# An antibody Fv against PTS sugar transporter subunit IIA

The starting design is an antibody Fv that the model cannot place with confidence on its target, PTS sugar transporter subunit IIA from Vibrionaceae. All structures and binding effects here are computed, and only experiments could confirm them.

Target: MVIQISGGRVIATMHEVMVKLQENRATLQAQVDDISILAAAKMLVVSGGSINWSISLETDENVQALSDATGIAAKE

Starting design: VH: EVQLVQSGAEVKKPGESLKISCKGSGYTFTAYKMAWVRQMPGKGLEWMGMINAKELDSKYSPSFQGQVTISADKSITTAYLQWSSLKASDTAMYYCARLSSSLGYAMDYWGQGTLVTVSS VL: DIVMTQTPLSSPVTLGQPASISCRSSQSLQKLGPTIGLSWLQQRPGQPPRLLIYKLSNRASGVPDRFSGSGAGTDFTLKISRVEAEDVGVYYCMQNDNYPVTFGGGTKVEIK

Modelled complex:
């Protein structure tokens, strides 16, 4: 699953999520077990790994697409 | 050592309810997801769905959505698969399998299987 | 859903000879990080499935080195370099990159 966001894309499977930020050529990666999806805030949140990070998913459609691809239910 | 021990074989009639179990031991139950897999007699494998043992939320294959319920009781490290009304077409072997995130959600340990026979 | 198509359906093999099993996905499996979420399972007669290969090419613990996995895109292969009597059974490929998880139809390996 590839999800478009401002300035990049989110690539999600059942086991991994990767965010590629095009202009900075930055890549963020997490295992699905370390992610949370916040529906009201439209955020992907990663904790439990070596670094904590988060990124806006921008839209409810992107929240749903990420939830479907990863099997992680969105919270509140 | 990791073990998944399933409940014993069941012989049922159409319309009856059934709940089968899979008890995990030898690992932190809440750190892994558990899947259920159906194997009809003489056929291949079908993924039915999974449960997150920590959050207790279930996700189903579209083919099985609304057909079964997947649940767990983390206090006794047990996952469940249940039917409210069995059909003859539910006759199959049912496996539980642990999903390992470090192995890319490969199914690294499998239960011994529970044979469910549904006949008039 | 991603359809996984295995060939052959049956593979009779002489002891000590190689076997090769093909698995084809209906769409390209995405690389994310270092590997593709493709697994191979072995089911010996009367036994539950056993994990052989995960993430395309990694052998699970206790799996002999005569088993190897490879592939890219839509085409994946399990090889057994020298078939032994204990290798009799049905082999399944499995993709777990895309929800829902899907299996190939199985390939029976038997000694002729």

Numbering runs sequentially along each chain, without an antibody numbering scheme. Antibody residues are marked heavy or light; other numbered residues belong to the target. Each mutant is compared with the working design, the best so far.

## The heavy-chain loops and CDR-L3

The first mutant changes heavy lysine 59 in CDR-H2 and heavy tyrosine 105 in CDR-H3, both to histidine. The uncertain starting pose gives neither old residue an assignable partner. The pair is predicted to make little difference and is not kept. Heavy His59 grazes Asp68, while heavy His105 lies against Met14 and His15, hydrogen bonding to the latter.

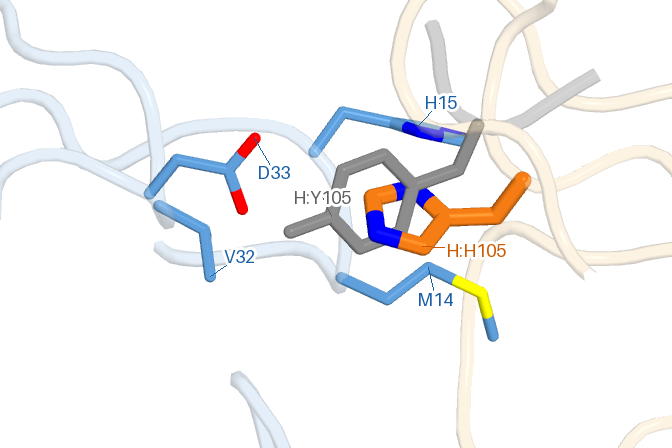
Heavy tyrosine 105 to histidine, with the old side chain gray, the new one orange, and target Met14, His15, Val32 and Asp33 blue. Only one of the repeated predictions is pictured each time, with dashes for its possible hydrogen bonds; the description keeps to bonds found in a majority of the models.

Heavy tyrosine 105 to threonine comes with light tyrosine 99 to glycine in CDR-L3, again with no known prior contacts. The result is computed to be unfavorable. Its pose remains uncertain, so contacts cannot explain why.

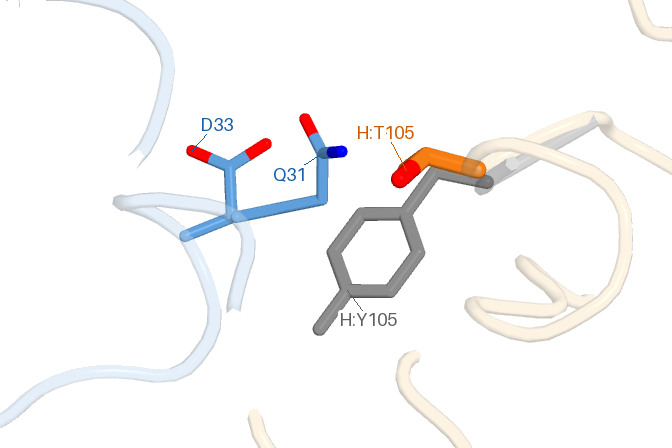
Heavy tyrosine 105 to threonine near Gln31 and Asp33, with the old binder overlaid on the new pose.

Heavy tyrosine 105 to tryptophan enlarges the ring on the same unsettled start. It is predicted to be tolerated but brings no reliable pose, and the starting design stays.

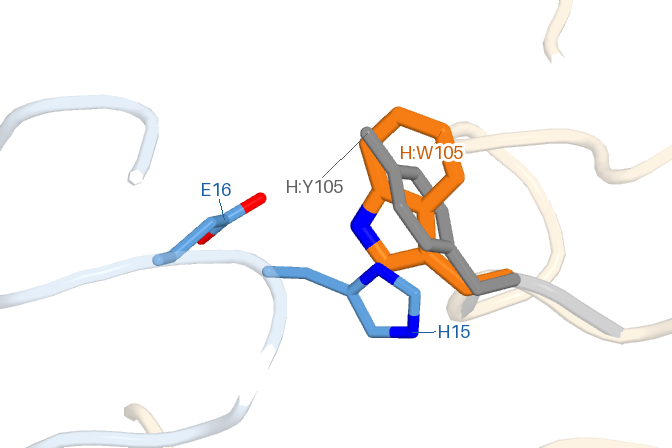
Heavy tyrosine 105 to tryptophan near His15 and Glu16, with the old binder overlaid on the new pose.

## Around target Met14 and His15

Light glycine 37 to tyrosine adds a ring at a CDR-L1 position with no side chain or defined contact. By the model, this mutant is far more likely to bind, and it becomes the working design. Light Tyr37 rests against His15 in a now confident pose, suggesting that a broad aromatic surface helps seat the histidine.

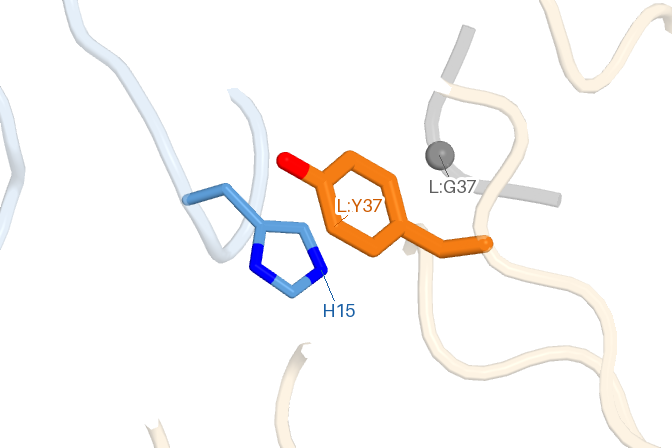
Light glycine 37 to tyrosine beside His15.

The next mutant combines heavy glutamate 55 to aspartate, where there is no stable contact, with light tyrosine 37 to leucine, at the His15 contact. It is predicted to be damaging. Light Leu37 only brushes Thr13 and His15, and heavy Asp55 sits near the similarly negative Asp33.

The pose also shifts. Asp33 gains a salt bridge with heavy Lys33 and a hydrogen bond with heavy Asn52, and heavy Trp47 meets Met14. Meanwhile, heavy Lys59 releases the Asp68 backbone and light Leu32 leaves Glu16 and Met18. Repulsion and lost packing may both contribute.

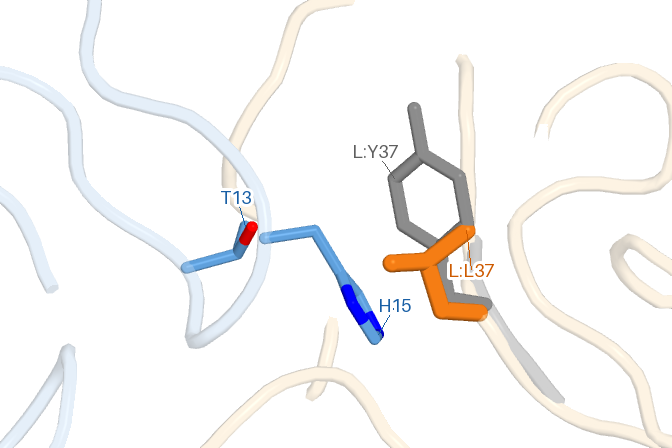
Light tyrosine 37 to leucine near Thr13 and His15, with the old binder overlaid on the new pose.

Heavy lysine 59 to arginine is paired with light tyrosine 99 to lysine. The original lysine hydrogen bonds to the Asp68 backbone and touches Gly71; the tyrosine covers Met14, Thr70 and Gly71. This is computed to be strongly unfavorable, and the pose becomes unreliable. A flexible, charged chain may replace the ring poorly, though neither substitution is isolated.

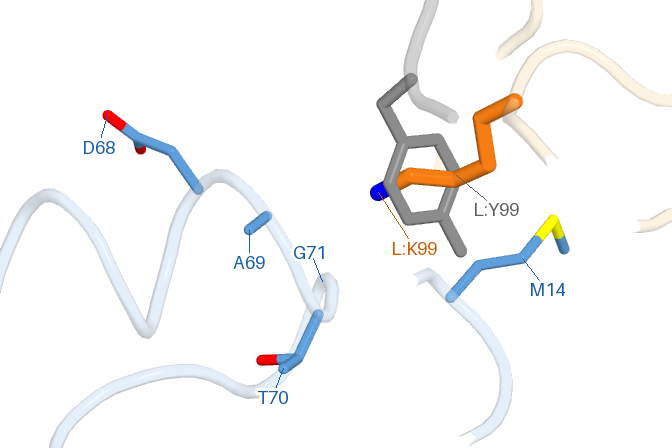
Light tyrosine 99 to lysine among Met14, Asp68, Thr70 and Gly71.

Heavy lysine 59 to histidine revisits the Asp68 and Gly71 contacts, alongside heavy tyrosine 105 to lysine, replacing a residue that touches His15 and hydrogen bonds to Asp33. The pair is predicted to be advantageous, and both enter the working design. Heavy His59 keeps the backbone bond and packs against Asp68. Heavy Lys105 lies along Met14 and His15 and hydrogen bonds to the Met14 backbone. Lysine's long stem and terminal donor plausibly suit this loop, but either substitution could carry the gain.

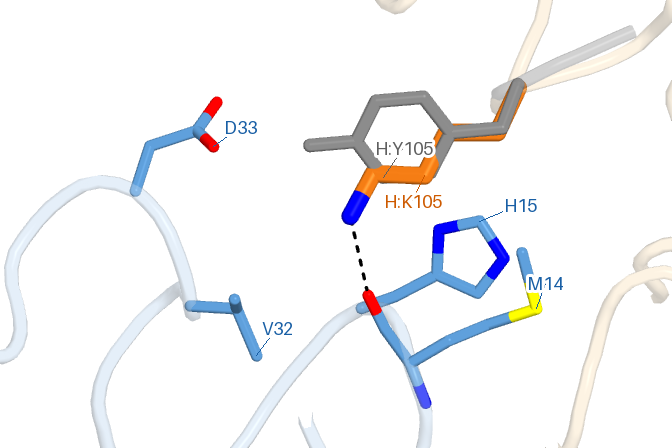
Heavy tyrosine 105 to lysine with Met14, His15, Val32 and Asp33.

## The Thr13 and Asp68 flanks

Light leucine 32 to glycine removes a side chain nestled among Ile11, Thr13, Glu16 and Met18. With it, light asparagine 98 to arginine replaces one that skims Met1, Ala12, Thr13 and Met14. The model rates the mutant less likely to bind. Light Arg98 leans on Thr13, but light Gly32 scarcely reaches Glu16 and Met18, so lost hydrophobic packing is a likely cost.

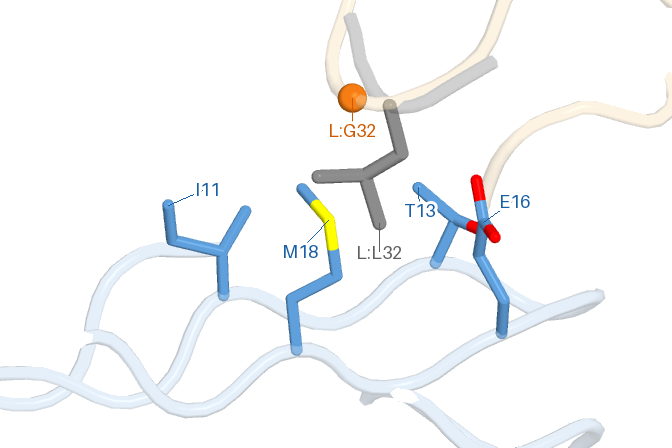
Light leucine 32 to glycine amid Ile11, Thr13, Glu16 and Met18.

Heavy histidine 59 to arginine, at the Asp68 contact, joins light asparagine 98 to arginine, at the loose contact around Thr13. Together they are computed to be unfavorable. Light Arg98 again meets Thr13, and heavy Arg59 hydrogen bonds to the Ser67 backbone and side chain, forms a salt bridge with Asp68 and touches Gly71. These attractive contacts do not explain the decline.

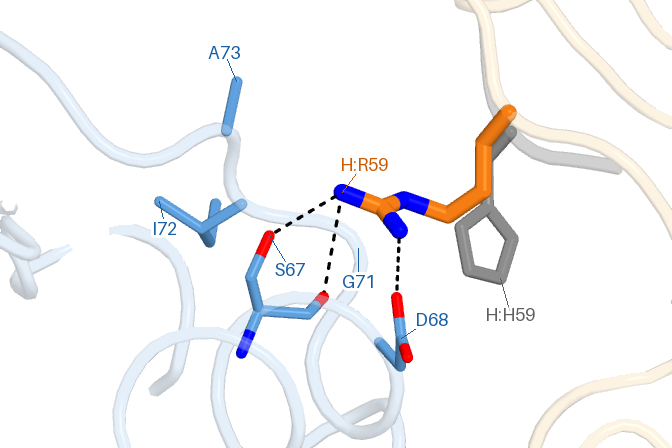
Heavy histidine 59 to arginine near Ser67, Asp68 and Gly71.

Heavy aspartate 57, which touches Ala73, changes to threonine, and light aspartate 97, which shares a backbone hydrogen bond with Met14, changes to tyrosine. The predicted effect is damaging. Both contacts persist, light Tyr97 reaches Thr13, heavy Leu99 meets Met14, and the heavy Ser101 backbone bonds to His15. However, heavy Lys105 loses its hold on Met14 and His15, which may outweigh those gains.

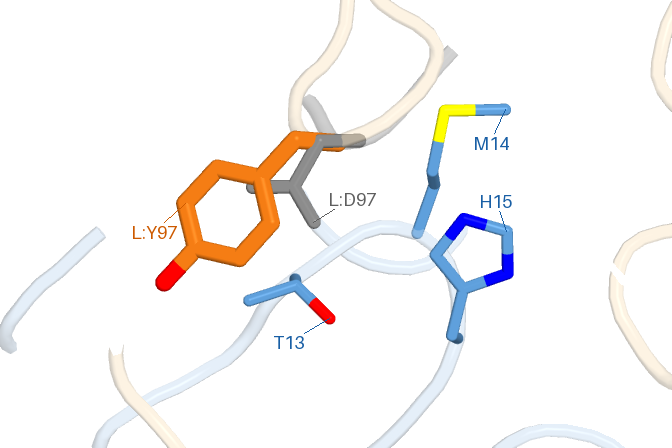
Light aspartate 97 to tyrosine beside Thr13, Met14 and His15.

Light asparagine 98 to arginine now appears alone, replacing the faint contacts with Met1 and Ala12 through Met14. It is computed to be neutral and is not kept. Arginine packs against Thr13 as before, so the earlier losses probably trace to its partners, light Gly32 and heavy Arg59.

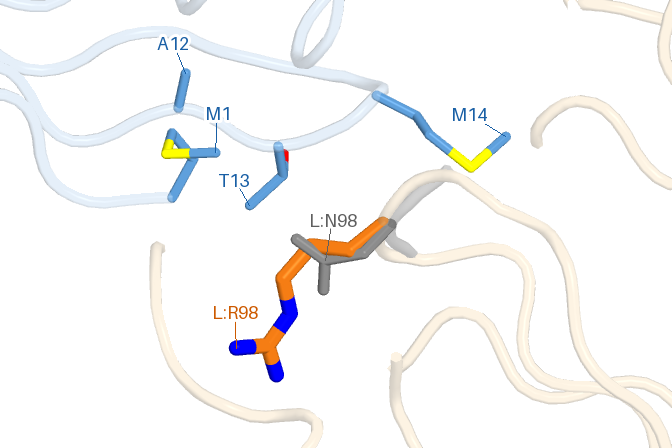
Light asparagine 98 to arginine with Met1, Ala12, Thr13 and Met14.

Heavy aspartate 57 to threonine, at the Ala73 contact, is also tested singly. It is predicted to be tolerated, leaving the working design unchanged. Threonine keeps the contact, suggesting that charge matters little here and that light Tyr97 was the likelier burden in their pairing.

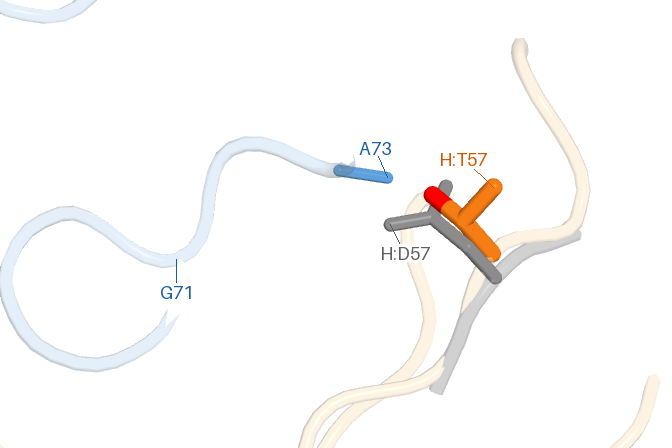
Heavy aspartate 57 to threonine near Gly71 and Ala73.

## The light-chain loops and CDR-H1

Light leucine 32 to tyrosine, in the patch from Ile11 to Met18, accompanies light aspartate 97 to serine, at the Met14 backbone bond. Binding becomes less likely, by the model. That bond survives, but light Tyr32 covers Met1, Val2, Ile11 and Thr13, leaving Glu16 and Met18. His15 gains hydrogen bonds with heavy Ser101 and light Asn96, while heavy His59 loses Asp68 and heavy Lys105 loses its Met14 bond. The larger ring may be nudging the interface out of alignment.

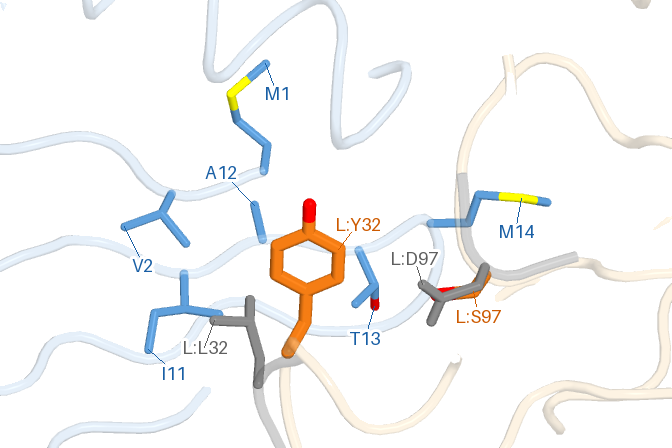
Light leucine 32 to tyrosine and light aspartate 97 to serine near Val2, Ile11, Thr13 and Met14, with the old binder overlaid on the new pose.

Light leucine 32 to valine shortens the residue in that same patch, while light tyrosine 37 to asparagine replaces the ring on His15. The combination is computed to be unfavorable. Light Asn37 touches and hydrogen bonds to His15, but light Val32 reaches only Thr13 and Glu16. Reduced packing surface at either position could be responsible.

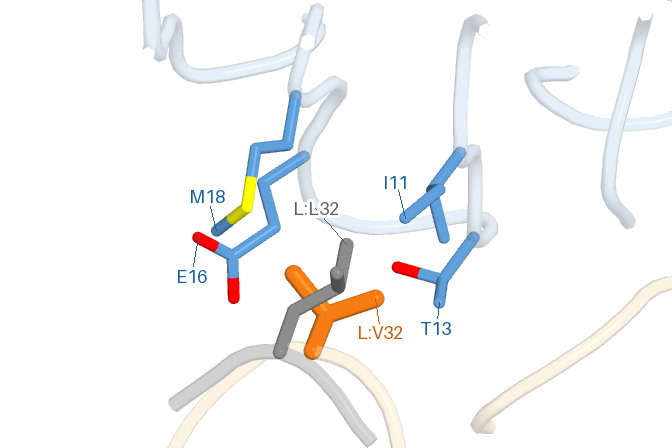
Light leucine 32 to valine amid Ile11, Thr13, Glu16 and Met18.

Light tyrosine 37 to arginine comes with light asparagine 96 to serine. The tyrosine rests on His15; the asparagine touches Met14 and bonds to His15 through its backbone. The pair is predicted to be severely damaging. No dependable pose remains, perhaps because neighboring supports for His15 change at once.

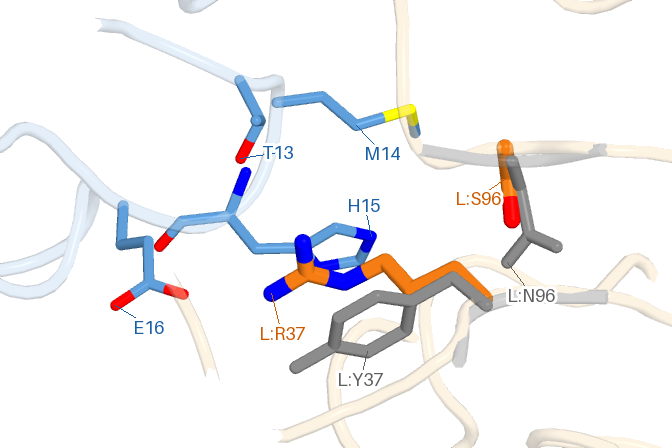
Light tyrosine 37 to arginine and light asparagine 96 to serine near Thr13 through Glu16, with the mutant overlaid on the earlier pose.

Heavy lysine 33 to histidine alters a CDR-H1 residue that just brushes Gly71. The computed effect is negligible, and lysine stays. Histidine finds no lasting contact, consistent with a peripheral position.

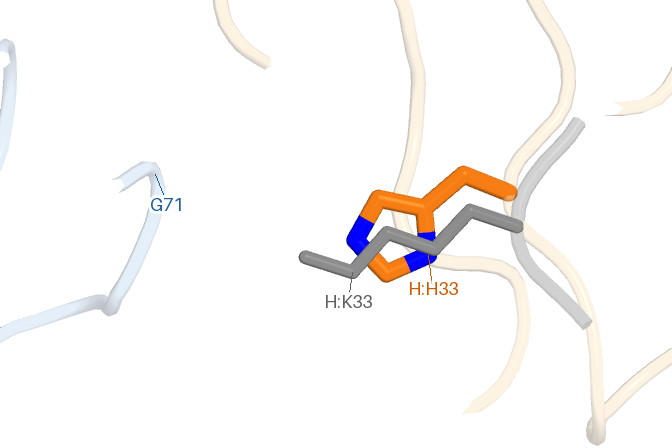
Heavy lysine 33 to histidine near Gly71.

Light lysine 31, which has no stable partner, changes to phenylalanine, and light asparagine 98, loosely set around Thr13, changes to arginine. The mutant is computed to be favorable and becomes the working design. Light Phe31 covers Val2, Ile11 and Thr13, and light Arg98 meets Thr13. Since the arginine alone is neutral, the gain probably comes from the ring covering a largely nonpolar patch.

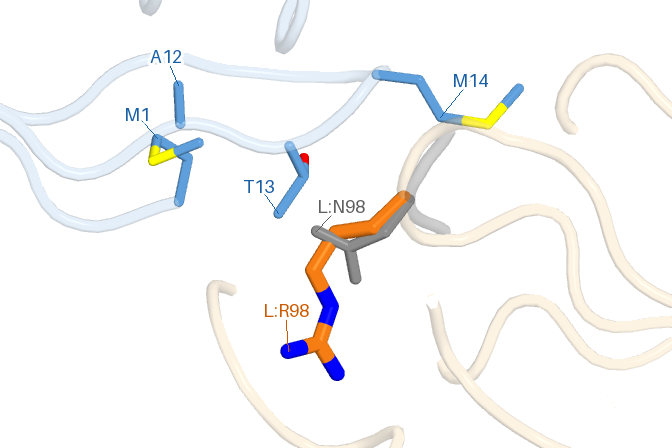
Light asparagine 98 to arginine beside Met1, Ala12, Thr13 and Met14.

## The whole interface

The best design of the series carries heavy His59 and Lys105 with light Phe31, Tyr37 and Arg98. Its predicted interface is confident, and by the model it is far more likely to bind than the start.

Final design: VH: EVQLVQSGAEVKKPGESLKISCKGSGYTFTAYKMAWVRQMPGKGLEWMGMINAKELDSHYSPSFQGQVTISADKSITTAYLQWSSLKASDTAMYYCARLSSSLGKAMDYWGQGTLVTVSS VL: DIVMTQTPLSSPVTLGQPASISCRSSQSLQFLGPTIYLSWLQQRPGQPPRLLIYKLSNRASGVPDRFSGSGAGTDFTLKISRVEAEDVGVYYCMQNDRYPVTFGGGTKVEIK

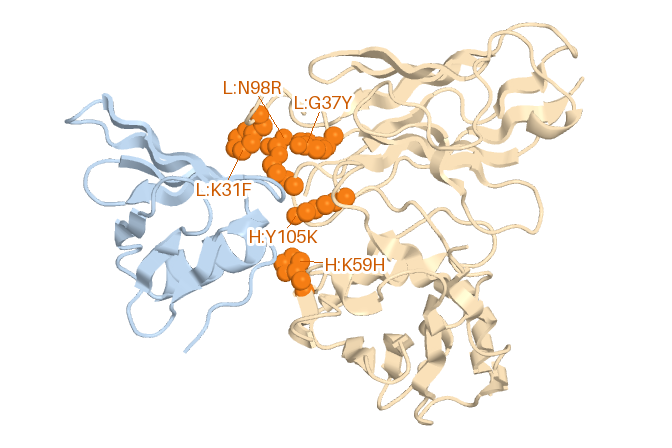
The final complex, with the target pale blue, the binder pale orange and side chains that differ from the start as orange spheres.

The predictions favor a binder that surrounds the target loop from Thr13 to His15. The clearest preference is tyrosine at light 37, against His15. Light Asn96, Tyr99 and Val101 pack around Met14, while light Asp97 and heavy Lys105 hydrogen bond to its backbone. On one flank, the nonpolar strand surface appears to suit an aromatic ring at light 31 and a leucine-sized side chain at light 32. On the other, histidine at heavy 59, favored together with heavy Lys105, holds the Asp68 backbone. Heavy 33, heavy 57 and light 98 tolerate the alternatives tried.

Though the evidence comes from paired substitutions, the predictions argue against removing the rings at light 37 or 99, shrinking or enlarging light 32, adding bulk at light 97, and placing arginine at heavy 59, even when it offers a salt bridge.